The target is a DUF2191 domain-containing protein from Actinomycetota, and this sequence may be one domain of it: MTTLERELLIHYDREIVQRICSKYGFSPMKALESFIRSQTYAMLRDPELAMTEFSPAGIFDMWEVEQITGDPRDSLYLRRDEVDA

Its binding site is helical, with hydrophobic side chains lying among charged ones. The binder is a 93-residue miniprotein that meets the site through helix 1, helix 4 and a loop. All structures and outcomes here are computed, and none is measured.

The binder starts as: DEDEVDEVFEKIYEVLEKHNVDFNVKDFGGPNSDDDISDDVIDDAVDAVFSVFGDIDNPEAVKKLVKDGLKKTAENPFLFLEQLFSLVIELLQ

The two are predicted to dock like this:
């Protein structure tokens, strides 16, 4: 992983944690823990998924959907491999 | 194991509380904190993480490398927390 990719991922981490705190009132440390333990975080770091093509808002939507359904791939912002699911 | 993860985070929070490491959401991530993360906080947090994970070869040498690396993040509390919390996930996997 390049230095630029690492810096971009940290930017996403910050953006998503800030949104969790702002919308749901988590403390910053609990927001960070919740995000890092999530499947959304793991997908963001998977180089084969190219998740940084999505905005931080899209990645945050994935985290929100994951809290509801258990599966971040249920997000409407996420482009799935399957057409006409 | 998820019980170990819960235990590690509880120990990390105890360390941070003892040292009054806390942030408002607006202060997250910039030259935003009143204070840099102290060496004492870093030393205690790393010791807490390694206290739960007992199957690491030569743990004192590994702890020193981790502490030295995290001390480079002391001026950026978000980066420190993100790297510390990521260490927990890496040690579980």
């Amino acid at each position: 992983m390049t230095t630029l990719e690492r810096e971009l991922l940290i930017h996403y981490d910050r953006e998503i944690v800030q949104r969790i705190c702002s919308k749901y009132g988590f403390s910053p440390m609990k927001a960070l823990e919740s995000f890092i333990r999530s499947q959304t975080y793991a997908m963001l770091r998977d180089p084969e998924l190219a998740m940084t093509e999505f905005s931080p808002a899209g990645i945050f939507d994935m985290w929100e959907v994951e809290q509801i359904t258990g599966d971040p791939r249920d997000s409407l912002y996420l482009r799935r491999d399957e057409v006409d699911a | 194991d998820e019980d170990e993860v819960d235990e590690v985070f509880e120990k990390i929070y105890e360390v941070l509380e003892k040292h009054n490491v806390d942030f408002n959401v607006k202060d997250f991530g910039g030259p935003n904190s009143d204070d840099d993360i102290s060496d004492d906080v870093i030393d205690d947090a790393v010791d807490a993480v390694f206290s739960v994970f007992g199957d690491i070869d030569n743990p004192e040498a590994v702890k020193k490398l981790v502490k030295d690396g995290l001390k480079k993040t002391a001026e950026n509390p978000f980066l420190f927390l993100e790297q510390l919390f990521s260490l927990v996930i890496e040690l579980l996997q």

Each design is compared with the parent sequence, the best found up to that point.

The first design carries F23L, in the binder's loop, and predicted binding is about unchanged. Phenylalanine lies against target P28, and leucine reaches both P28 and M29. In this parent, a smaller hydrophobic side chain appears to serve equally well. The swap is not kept.

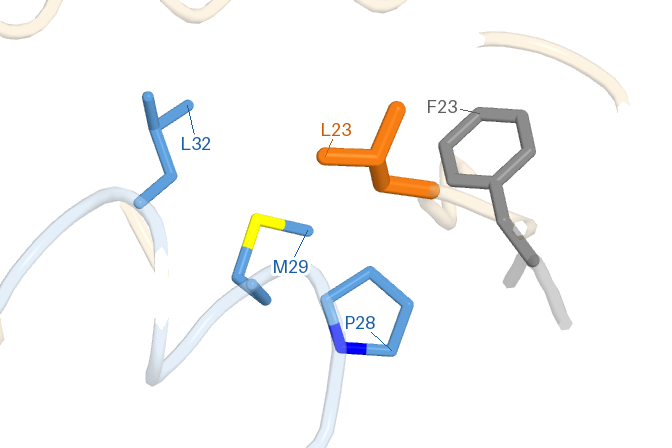
F23L beside target P28, M29 and L32, with the old side chain gray, the new one orange and target residues blue. These views use one predicted model apiece and draw its polar contacts as dashes; the text counts only contacts that most of the models share.

With L16E in helix 1, computed binding goes down sharply. Leucine rests on target M29, whereas the glutamate variant has no reliable bound structure. A charge is probably costly against this nonpolar side chain.

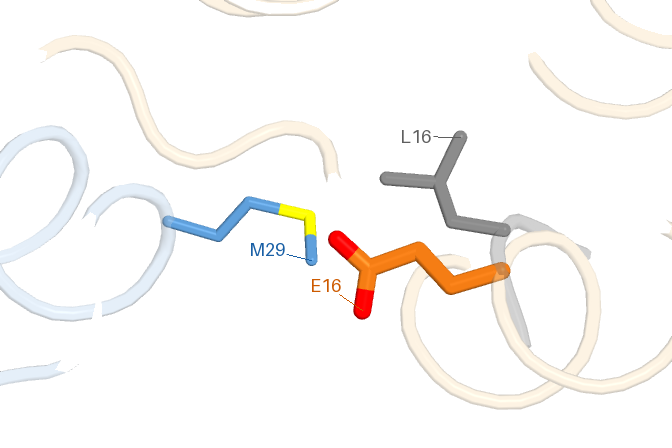
L16E laid onto the earlier design's pose, with target M29.

Combining D3K, Y13D, F28V and N76Y gives a large predicted loss. Binder Y13 had touched target M29 and K30 and hydrogen-bonded to E33 and the M29 backbone, while binder F28 covered target V17, Q18 and P28. The other two positions made little or no contact. No convincing complex emerges, and although losing two aromatic rings is a plausible cause, no single swap can be blamed.

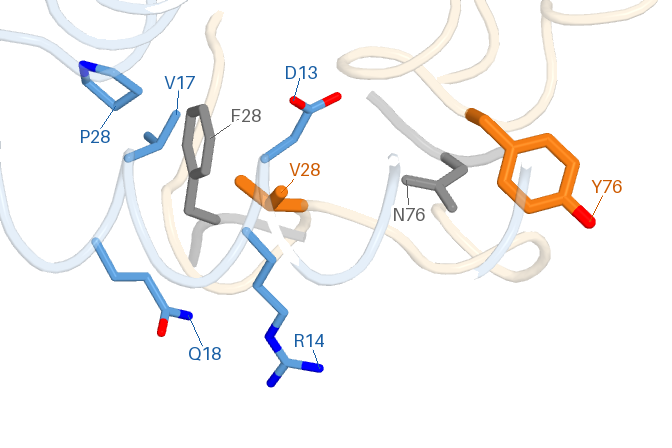
F28V and N76Y with target D13, R14, V17, Q18 and P28.

D22Y leaves computed binding essentially level. Neither side chain makes lasting contact with the target from this loop position, so the ring seems to add nothing. The parent stays.

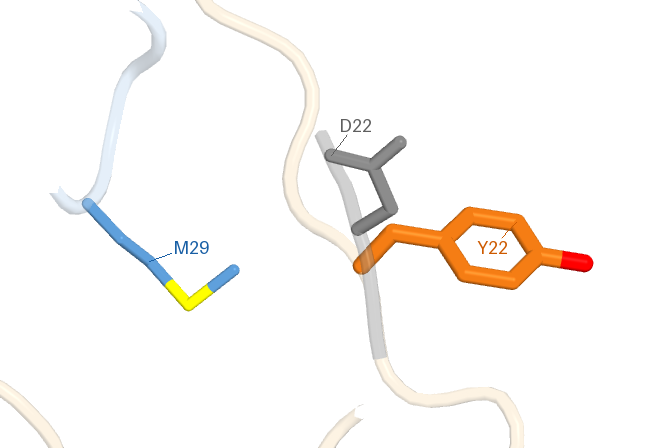
D22Y with target M29.

A design with E2Q, Q83Y, I89V and E90D is predicted to bind more tightly. In helix 1, Q2 hydrogen-bonds to target R37, which glutamate only grazed. In helix 4, V89 keeps the contact with target I36 and adds R37, D90 forms a new salt bridge to target R45, and Y83 stays clear of the target. Binder F23 also gains target V17 and L32. Better pairing with the arginines may explain the gain, though the credit belongs to the group. This becomes the parent sequence.

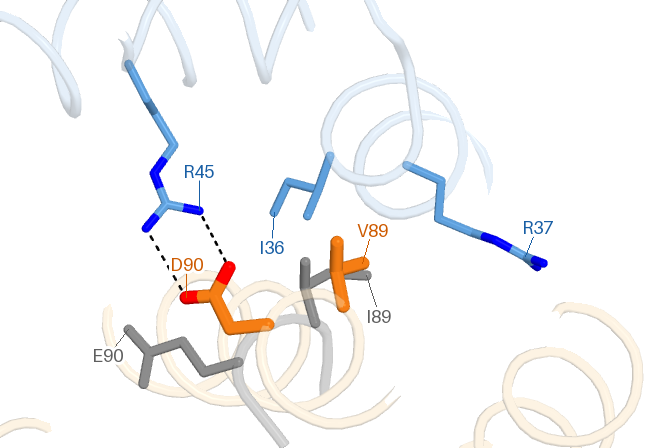
I89V and E90D with target I36, R37 and R45.

F85T, in helix 4, is predicted to bind far more weakly. The phenylalanine ring spans target L32, E33 and I36, while threonine reaches only I36. A small polar residue probably leaves this largely hydrophobic patch poorly covered.

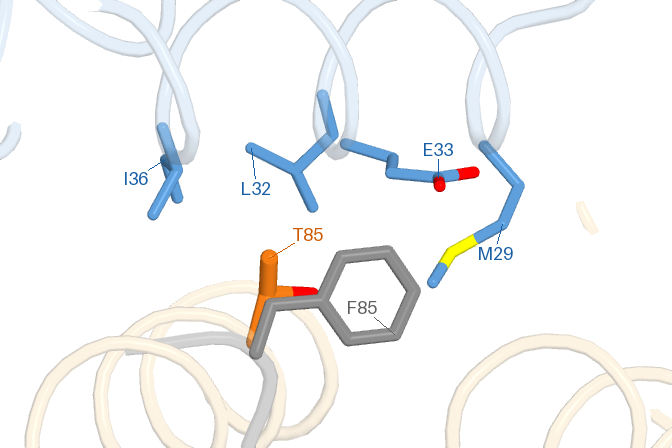
F85T with target M29, L32, E33 and I36.

V5L brings a large predicted loss. Both side chains lie against target R37 from helix 1, so the local contact does not explain it. Farther away, binder F23 loses target V17 and L32, hinting that the extra bulk changes how the binder sits.

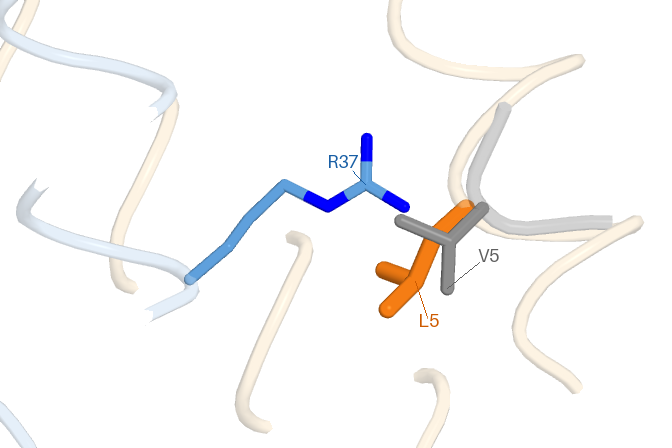
V5L with target R37.

When F28V is made alone, computed binding falls steeply. In the current parent, this loop phenylalanine lies against target R14 and Q18; with valine, no dependable pose is found. The broad ring probably covers these long side chains better than a short, branched residue can.

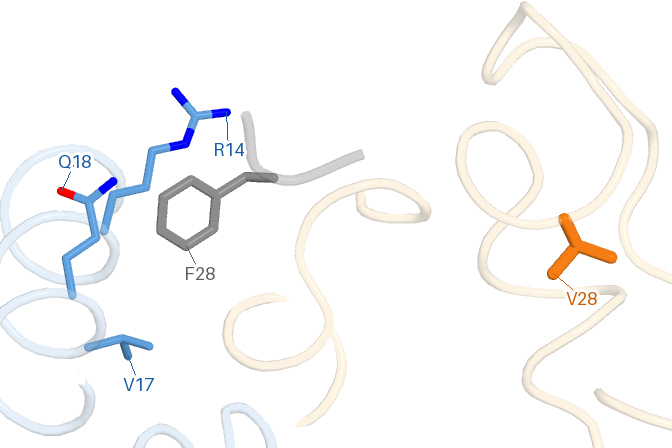
F28V laid onto the earlier design's pose, with target R14, V17 and Q18.

The set Q2E, F9L, F28V and D90V is predicted to bind much more weakly. Binder E2 forms a salt bridge with target R37, and L9 keeps phenylalanine's contacts with target E33 and R37. However, V28 retains target R14 without Q18, and V90 cannot maintain the salt bridge to target R45. Since F28V is damaging alone, the result says little about the other three.

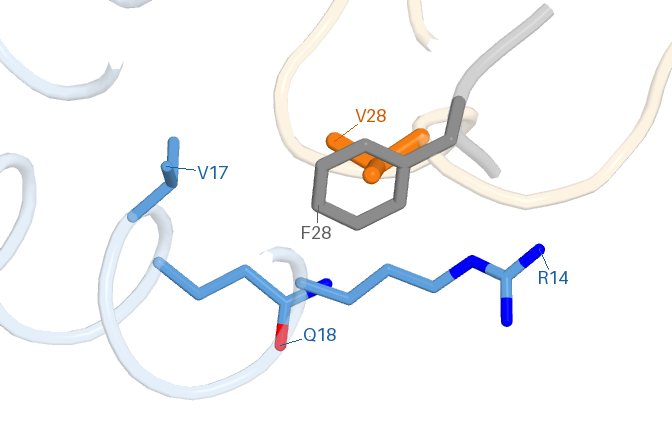
F28V with target R14, V17 and Q18.

Together, F23I, F28V, L79E and E82L make computed binding go down. The binder shifts on the site. Its I23 loses target V17 and L32, while V28 settles against target V17, Q18 and P28. Binder E79 trades contact with target I10 for a salt bridge to R14, and L82 gives up glutamate's polar bonds to target R6 and Y41. The loss is milder than for F28V alone, so the new arrangement may partly compensate.

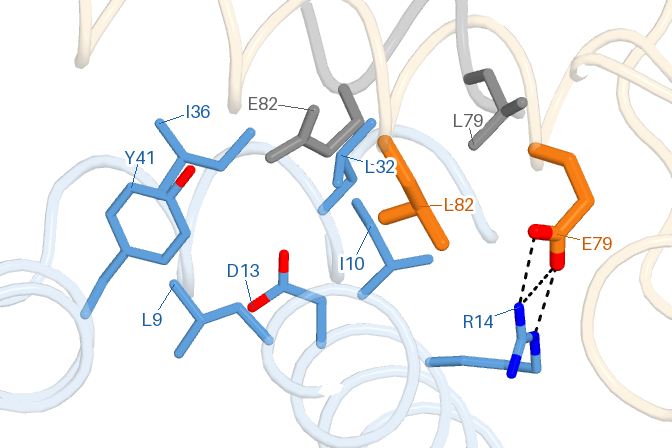
E82L and L79E with target L9, I10, D13, R14, L32, I36 and Y41.

For Q2F, K26L, F28Y and E82D, the predicted loss is large. No trustworthy complex remains to inspect. Phenylalanine cannot reproduce the hydrogen bond from binder Q2 to target R37, and aspartate may be too short to reach target R6 and Y41. Tyrosine adds a hydroxyl to the ring that met target R14 and Q18, while binder K26 had only brushed Q18. Their separate effects are unknown.

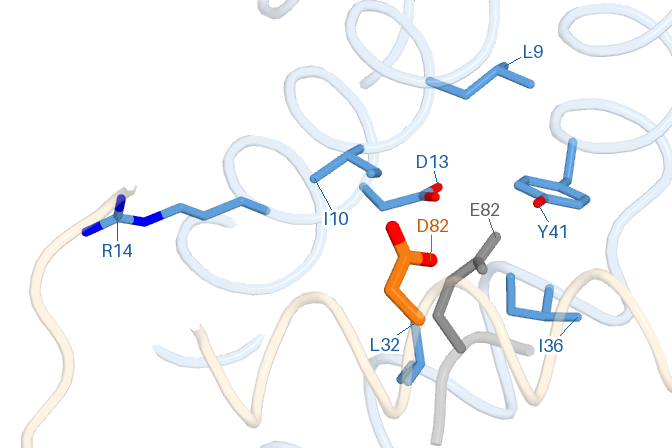
E82D with target L9, I10, D13, R14, L32, I36 and Y41.

E82F sends computed binding sharply down. This helix 4 glutamate sits near the like charge of target D13, but it also forms a salt bridge with target R6 and a hydrogen bond with Y41. Phenylalanine touches target I10, D13 and I36 and makes neither bond. The polar partners seem to outweigh any repulsion, and the ring's bulk may add to the cost.

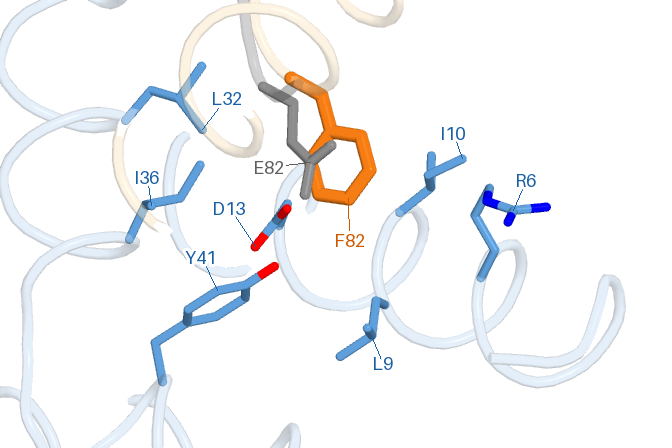
E82F with target R6, L9, I10, D13, L32, I36 and Y41.

The F23Y design is predicted to bind far more weakly. Phenylalanine nestles among target V17, P28, M29 and L32, but tyrosine keeps only M29, and binder F28 loses target R14 and Q18 packing. Since leucine was tolerated in the earlier parent, this pocket probably favors a nonpolar side chain and has no good place for a hydroxyl.

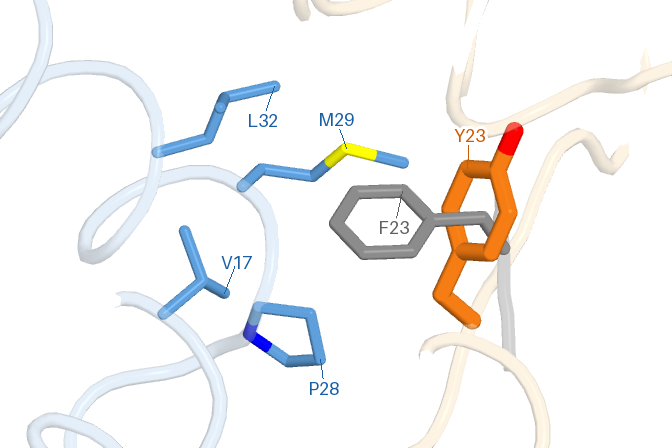
F23Y with target V17, P28, M29 and L32.

L79Q, in helix 4, gives a predicted loss. Glutamine still touches target I10, but an amide is probably a poorer partner for isoleucine than leucine is. The salt bridge from binder E82 to target R6 also disappears.

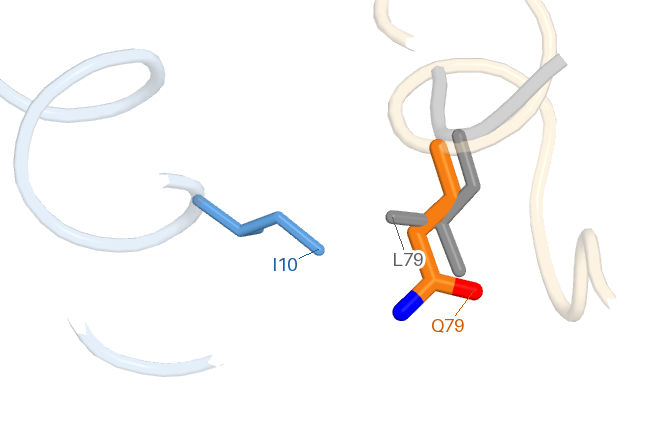
L79Q with target I10.

G29T gives a predicted gain. Neither residue makes steady contact with the target, so the interface offers no direct explanation. Threonine is less flexible than glycine and might steady the loop beside binder F28. This design becomes the parent sequence.

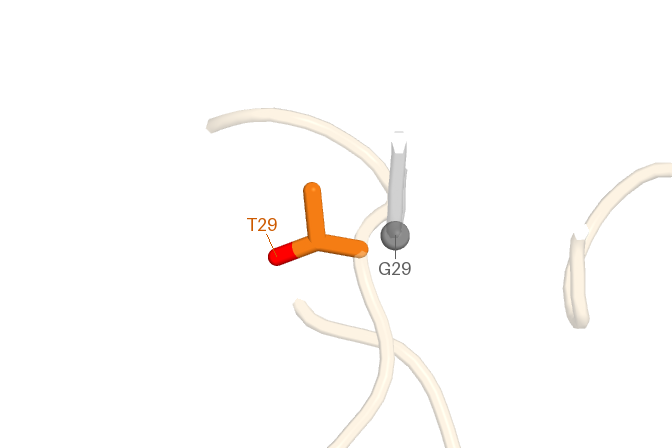
G29T, with no target residue close enough to be drawn.

Made in this new parent, L79Q is predicted to bind much more weakly. Contact with target I10 again survives, while binder F23 loses target V17. The contacts do not account for the larger drop, but both results suggest that I10 prefers a hydrophobic neighbor.

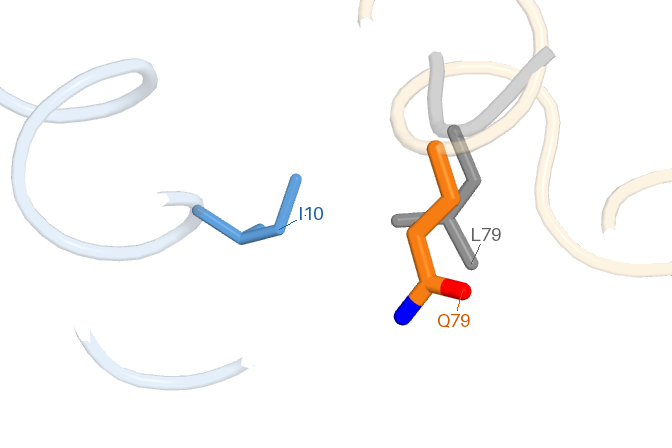
L79Q with target I10.

The best design overall carries E2Q, G29T, Q83Y, I89V and E90D. It has a confidently modelled interface and is predicted to bind far more tightly than the start. Its sequence is: DQDEVDEVFEKIYEVLEKHNVDFNVKDFTGPNSDDDISDDVIDDAVDAVFSVFGDIDNPEAVKKLVKDGLKKTAENPFLFLEYLFSLVVDLLQ

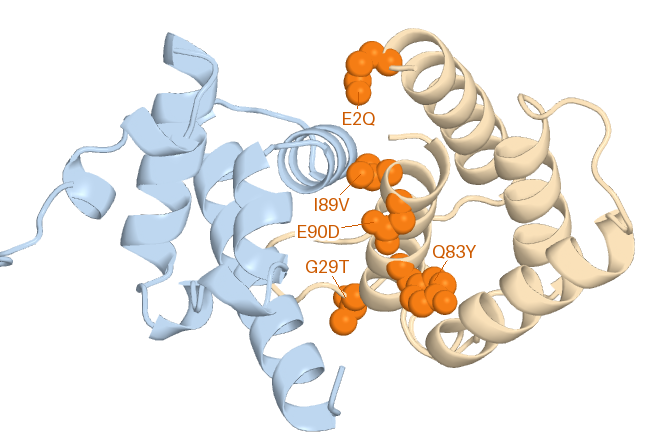
The whole final complex, with the target pale blue, the binder pale orange and side chains that differ from the start as orange spheres.

For this target, the predictions favor hydrophobic coverage supported by well-placed polar bonds. On the binder, they favor leucine at 16 against target M29, a nonpolar residue at 23 in the pocket around target P28, and leucine at 79 against target I10. Phenylalanine suits binder position 28, over target R14 and Q18, and position 85, over target L32, E33 and I36. Glutamate suits binder position 82, where it pairs with target R6 and Y41.

Binder Q2 and V89 near target R37, and D90 near target R45, are supported only as part of a group, while T29 appears to help indirectly. Binder F9 and Y13 also line the interface, though neither is tested alone. The predictions argue against charge at binder position 16, a hydroxyl at 23, an amide at 79, small side chains at 28 and 85, and added bulk at 5 or 82.